# Mutating a minibinder against RecX

The target is the regulatory protein RecX from Actinomycetaceae.

Target sequence: MAPHQDQDGAPGAPERTGQGEARERRPSPAERARLMRERNAALEGPRAVEAAREVALRQLDTRARSRRELLDAIASRGFDDGVGQEVVSRLEAVGLVDDRAFARALVRERFAARGRTGPALVAELRRKGLDGDSIDEAMSSISGDDEYDRARRLVEGRAPSVRGVPRRAAYRRLAGMLARKGYGPDVSDRAVREALDALGSADGEEEHWQDGEAGWGA

Starting minibinder: MSSRDAAIIELAQIYRFFKPQLRRARRRRRRPGGDDFPRSGRRLRRLFRRFQIVRAALERLLS

Here is the predicted structure of the unmutated complex.
């Protein structure tokens, strides 16, 4: 039986040429980005539109996006602004881009999950490129009672971190946290005072039970 | 080419982009490890809704 001769020098041995060069001469992330932008900037007509649409669709695959976010993603890849505008306008006409729906969803998520509201949330919505009407509509879903209830839950979640802290310092920490999330002074004051009163009452009951030691600063 | 024809072609391209994503999401949900269900379920619902939007737009243009 004749052994099959080992003339395998002909089959592409790509692990040596491609891999070795890629490892030593592989462009950095910044260089790859620059080359991509140059390539995309050279595209014209329908090819540019098709390539830019694919960028937008990949962004939408991960989550909902505002018009501004999609325009920025397209621009960052080197496409002409006119191409980006055309792509995003077509996606909007189909219903795959909808800034009013995006604003409503973002407000709901930021408020419910993260407790953001007020000027802090409005600023975020503006950074997403949303117009005043979309922002106003989305923010109108948050009532004053909703804000107080959410502030109270935020403070309750942070109460362990201020156990044993003097009341004035605890107040500043909790009120500062609420202010950074966009709660106004009246809501913040009420939520923080109620939480600290509840915390001091529990501590006072324990001390009262233990010893009758006078006045926790009462 | 008419404005309608261009819109149909674009919608078909968007459809072809989302179809494999929806198929992949359905396969992931059928795996025994589908116990990460909340994330898989939300992705599947999102992709299915987008697929339906594109189909409805196509149907309006083709009718």

All structures here are predicted, and each verdict on binding is computed from those models rather than measured.

## 1. E10K

E10K, in the binder's first helix, is expected to hurt. Glu10 lies against the target's Arg53 and Arg90 and forms salt bridges with both, whereas the mutant has no reliable modelled pose. Lysine probably turns that attraction into repulsion. The starting design remains the incumbent, the best so far.

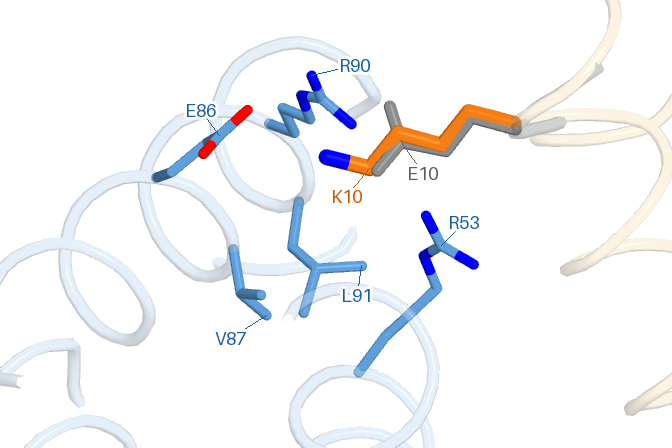
E10K overlaid on the incumbent's pose near Arg53 and Arg90, with the old side chain gray, the new one orange and target residues blue. Only one of the repeated predictions is pictured each time, with dashes for its possible hydrogen bonds; the text follows the consensus of the predictions, so the two can differ.

## 2. R50F

In the second helix, R50F is predicted to be strongly deleterious. The binder's Arg50 hydrogen-bonds to the backbone of target Leu60 and rests against Leu60 and Leu96. The mutant cannot be placed with confidence, perhaps because phenylalanine offers a greasy surface but no hydrogen-bond donor.

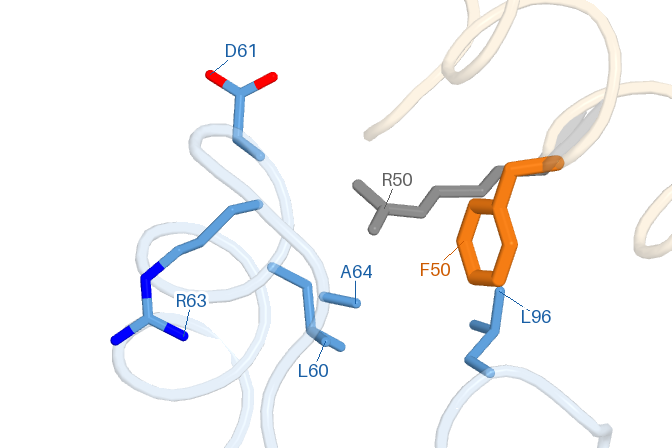
R50F overlaid on the incumbent's pose near target Leu60, Arg63 and Leu96.

## 3. E10P

E10P is expected to hurt badly. The salt bridges to target Arg53 and Arg90 depend on the glutamate, and no dependable pose emerges without it. Proline also lacks a backbone amide hydrogen, so it may distort the first helix.

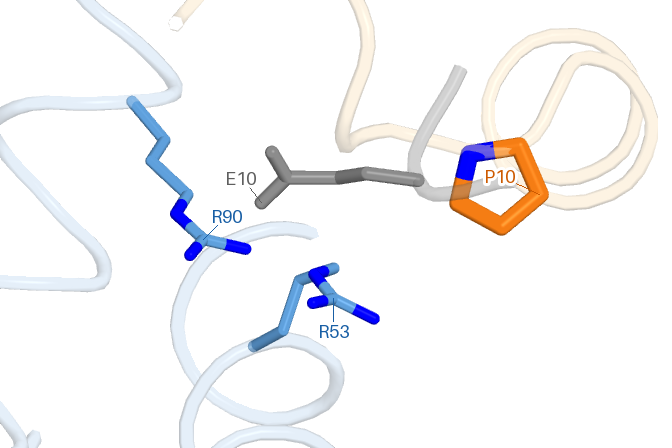
E10P with target Arg53 and Arg90.

## 4. Q21F

The first-helix mutation Q21F is predicted to be highly deleterious. Gln21 only grazes target Asp61, yet the mutant's placement becomes uncertain. So faint a contact hardly explains the loss, though a nonpolar ring may be a poor neighbor for a carboxylate.

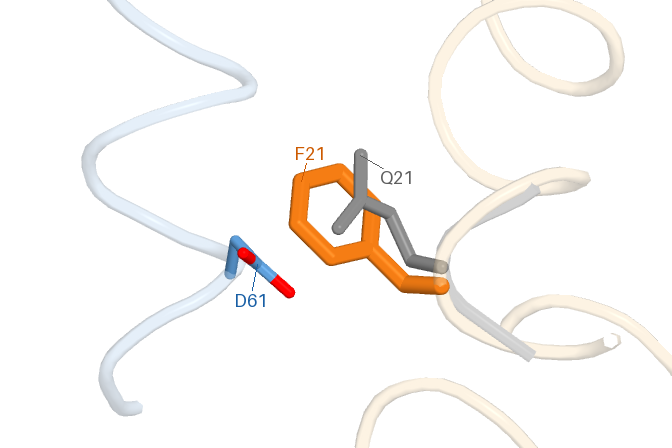
Q21F overlaid on the incumbent's pose beside target Asp61.

## 5. I14F

Exchanging isoleucine for phenylalanine in I14F is expected to hurt considerably. Ile14, on the first helix, nestles against target Arg53 and Leu57, while the mutant finds no convincing pose. Both residues are hydrophobic, so the ring's size or shape is the likelier problem.

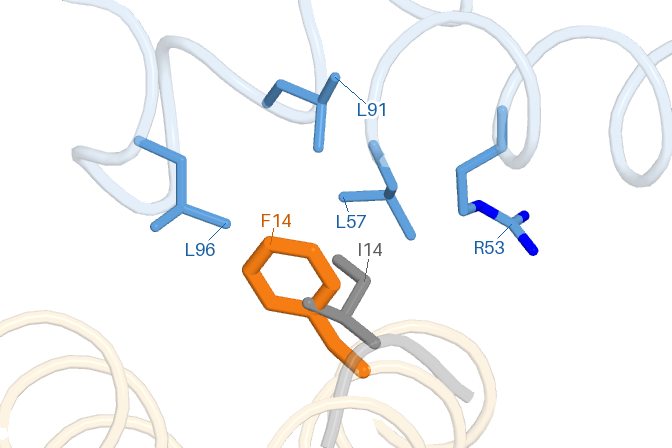
I14F overlaid on the incumbent's pose among target Arg53, Leu57, Leu91 and Leu96.

## 6. E10Q, R43M and R46I

Together, E10Q, R43M and R46I are predicted to be deleterious. Besides neutralizing Glu10, they remove two second-helix arginines: Arg43, which forms a salt bridge with target Asp61, and Arg46, which hydrogen-bonds to the backbone of Asp61 and Thr62. The resulting pose is unreliable, and no single mutation can be blamed.

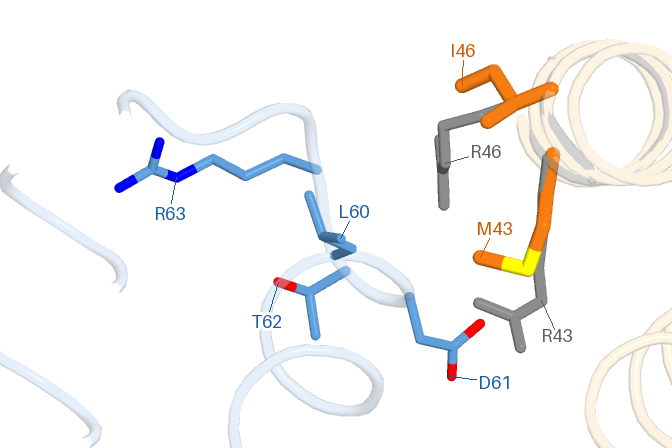
R46I and R43M overlaid on the incumbent's pose near target Asp61, Thr62 and Arg63.

## 7. Q13R, I14L and R50F

Combining Q13R, I14L and R50F is expected to hurt. In the incumbent, Gln13 hydrogen-bonds to target Arg53, Ile14 meets Arg53 and Leu57, and the binder's Arg50 engages Leu60 and Leu96. The mutant has no trustworthy pose. R50F is already unfavorable alone, so this says little about the other two mutations.

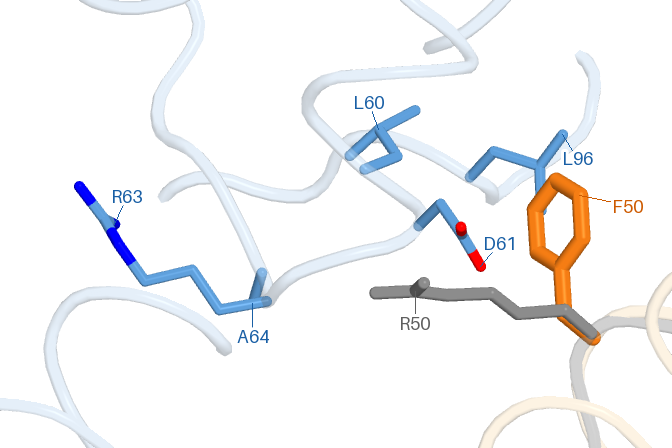
R50F from this triple mutant, overlaid on the incumbent's pose near target Leu60 and Leu96.

## 8. R30A

R30A is predicted to be neutral. Neither arginine nor alanine at this first-helix position makes lasting contact with the target, which probably explains the indifference. The incumbent keeps Arg30.

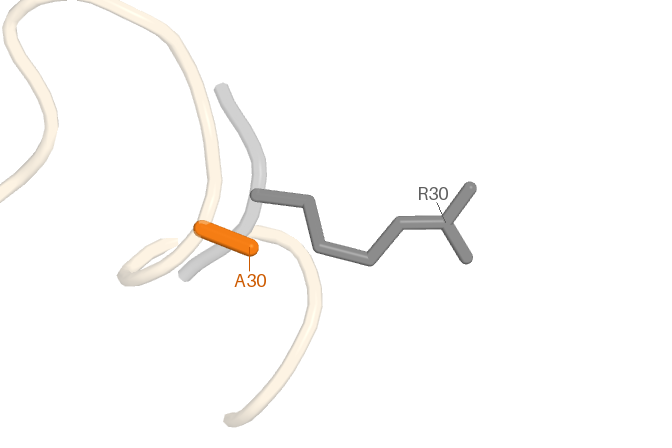
R30A, with no target residue near enough to draw.

## 9. I53A

Trimming a second-helix side chain with I53A is expected to hurt. The binder's Ile53 covers target Val94, Gly95 and Leu96, where a helix gives way to a loop. Alanine is probably too short to cover this nonpolar patch, and the mutant's pose is uncertain.

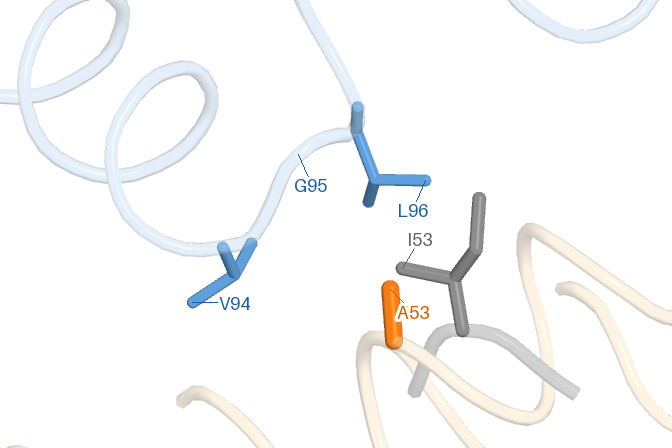
I53A with target Val94, Gly95 and Leu96.

## 10. Q21V

Q21V is predicted to be deleterious. Gln21's slight contact with target Asp61 gives way to a complex that cannot be modelled reliably. Like phenylalanine, valine offers the carboxylate no polar partner, and its branching near the backbone may also suit a helix poorly.

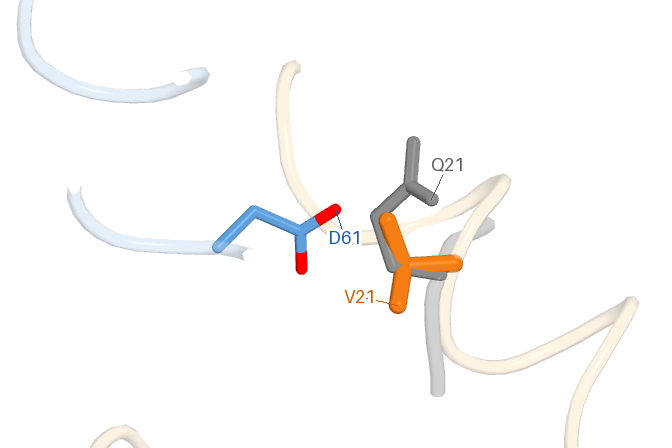
Q21V beside target Asp61.

## 11. A7R, R46L and R55K

As a set, A7R, R46L and R55K are expected to help. Leu46 gives up the arginine's hydrogen bonds to the backbone of target Asp61 and Thr62 and leans against Arg63 in the adjoining loop, plausibly using that residue's aliphatic stem. Binder positions 7 (first helix) and 55 (second helix) make no persistent target contact before or after. The gain cannot be assigned to one mutation, and all three pass into the new incumbent.

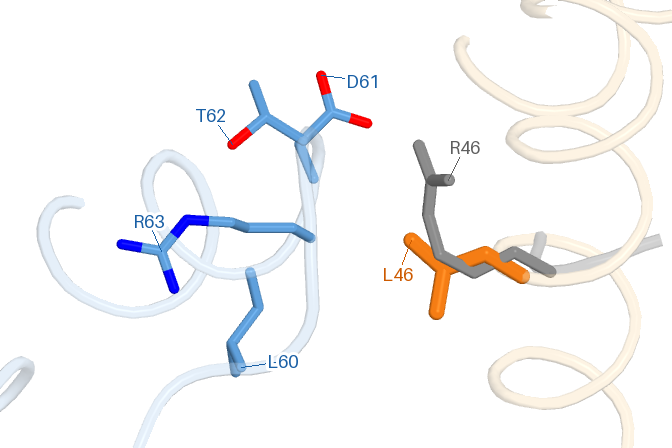
R46L with target Asp61, Thr62 and Arg63.

## 12. I14W

I14W is predicted to be severely deleterious. Ile14 now sits among target Arg53, Leu57 and Leu96, and tryptophan leaves the binder without a credible pose. As with phenylalanine, an aromatic ring seems too bulky here.

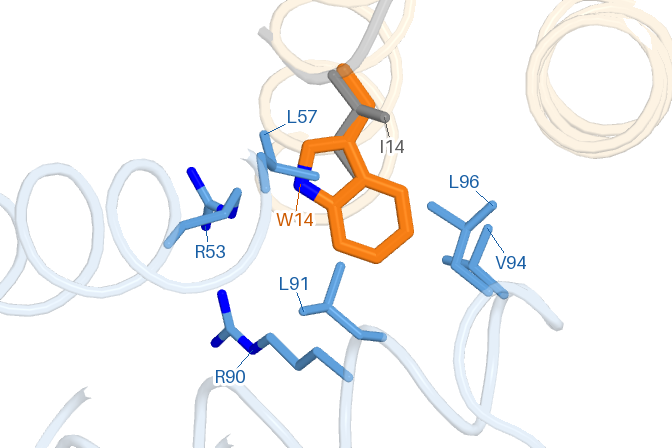
I14W overlaid on the incumbent's pose near target Arg53, Leu57 and Leu96.

## 13. I14M, F18W and V54L

The mutant carrying I14M, F18W and V54L is expected to hurt binding greatly. In the incumbent, Ile14 and its first-helix neighbor Phe18 both touch target Leu57, while Ile14 and the second helix's Val54 touch Leu96. No firm pose survives. Three longer or larger side chains may crowd these leucines, but their effects cannot be separated.

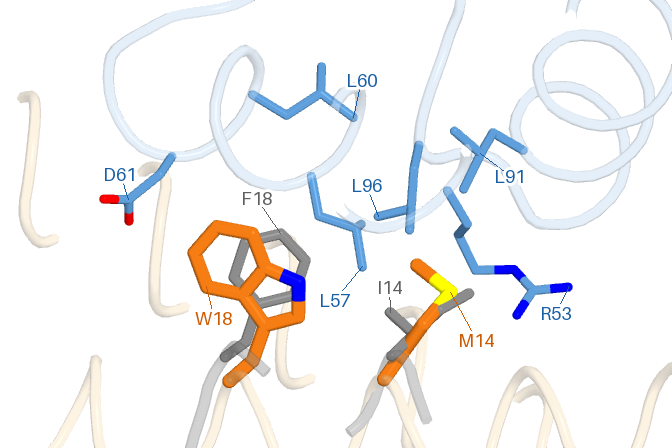
I14M and F18W overlaid on the incumbent's pose near target Leu57, Leu60 and Leu96.

## 14. F17H

F17H, in the first helix, is predicted to be beneficial. Phe17 lies against target Leu57, Arg58 and Asp61. His17 keeps those contacts and adds hydrogen bonds to Glu54, Asp61 and the backbone of Leu57, so a polar ring appears to suit these acidic surroundings better.

Elsewhere, the binder's Gln13 gains a hydrogen bond to target Glu54 and Phe18 reaches Leu96, while Arg43 loses its salt bridge to Asp61. This mutant becomes the incumbent.

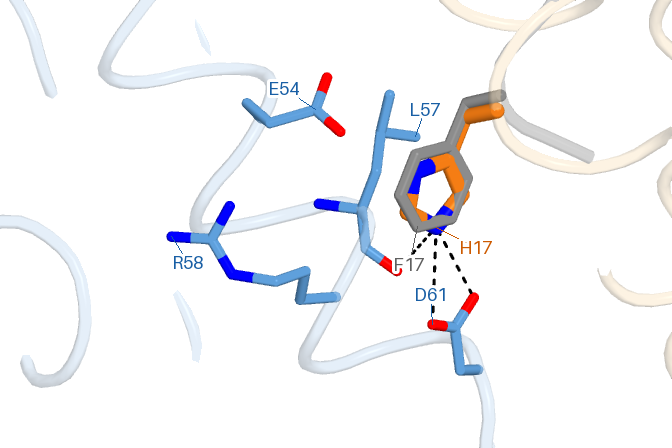
F17H with target Glu54, Leu57, Arg58 and Asp61.

## 15. R7I

R7I is expected to hurt substantially. In the current incumbent, Arg7 rests against target Arg90 despite their like charges; Ile7 makes no stable contact. The binder's Gln13 also loses its contact with the target's Glu50, including a backbone hydrogen bond, and its packing against Arg53. The first helix may sit differently, though the contacts do not show why arginine is preferred.

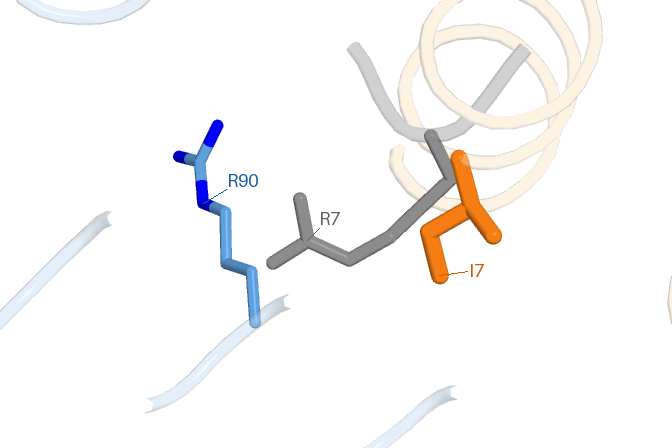
R7I near target Arg90.

## 16. F18I

The prediction for F18I is strongly deleterious. Phe18 spans target Leu57 and Leu96, whereas isoleucine holds no lasting contact, presumably for lack of reach. The binder's Val54 regains contact with Leu96, but Gln13 again loses its hold on target Glu50 and its packing against Arg53.

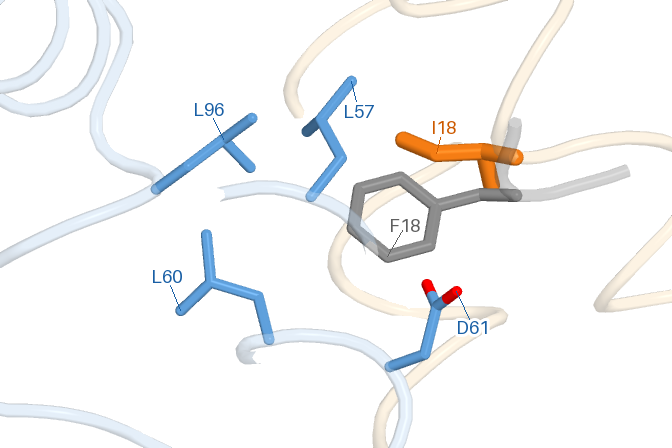
F18I with target Leu57, Leu60 and Leu96.

## 17. Q21K

Q21K is expected to help. Gln21 by now lies against target Asp61, and Lys21 keeps that contact while adding a salt bridge. The charge pairing, which neither phenylalanine nor valine can offer, probably outweighs the packing lost between His17 and Asp61 and between Phe18 and Leu96. The mutant takes over as incumbent.

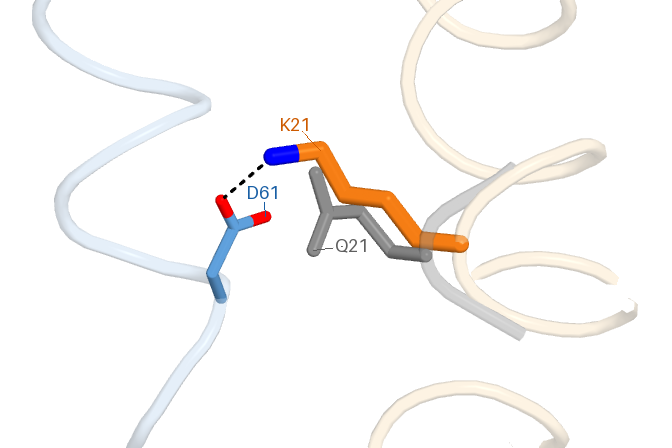
Q21K beside target Asp61.

## What the predictions favor against RecX

The best design carries A7R, F17H, Q21K, R46L and R55K. It is predicted to bind far better than the starting design, with a confidently modelled interface.

Final sequence: MSSRDARIIELAQIYRHFKPKLRRARRRRRRPGGDDFPRSGRRLRLLFRRFQIVKAALERLLS

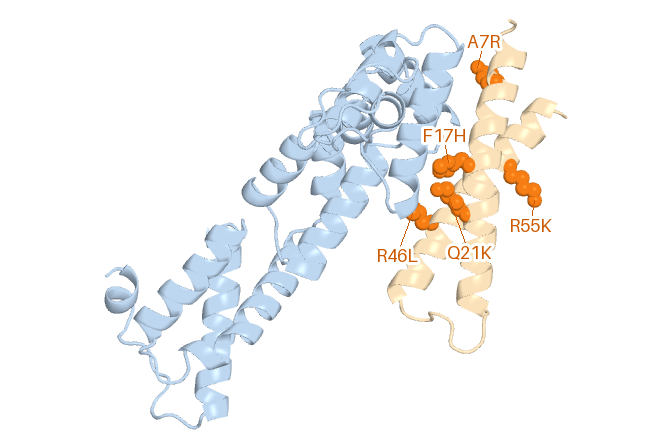
The final complex, with the target pale blue, the binder pale orange and the side chains that differ from the start as orange spheres.

The predictions favor a closely fitted hydrophobic center. The binder's Ile14 meets target Arg53, Leu57, Leu91 and Leu96, and Phe18 adds contact with Leu57. Binder Ile53 covers Val94, Gly95 and Leu96, with Leu11 also touching Val94.

Around this center, they favor complementary polar groups. Binder position 10 needs an acid near target Arg53 and Arg90, and Gln13 hydrogen-bonds to target Glu50, Arg53 and Glu54. A polar ring at 17 serves Glu54 and Asp61, and a positive charge at 21 pairs with Asp61.

On the second helix, the binder's Arg50 hydrogen-bonds to the backbone of target Leu60 and Arg63, and Arg43 to that of Asp61. Leu46 fits against Thr62 and Arg63, although its benefit is never isolated.

The models argue against lysine or proline at binder position 10, aromatic rings at 14 or 50, smaller side chains at 18 or 53, and nonpolar residues at 21. They also prefer arginine to isoleucine at 7, even though it makes no steady contact in the final model.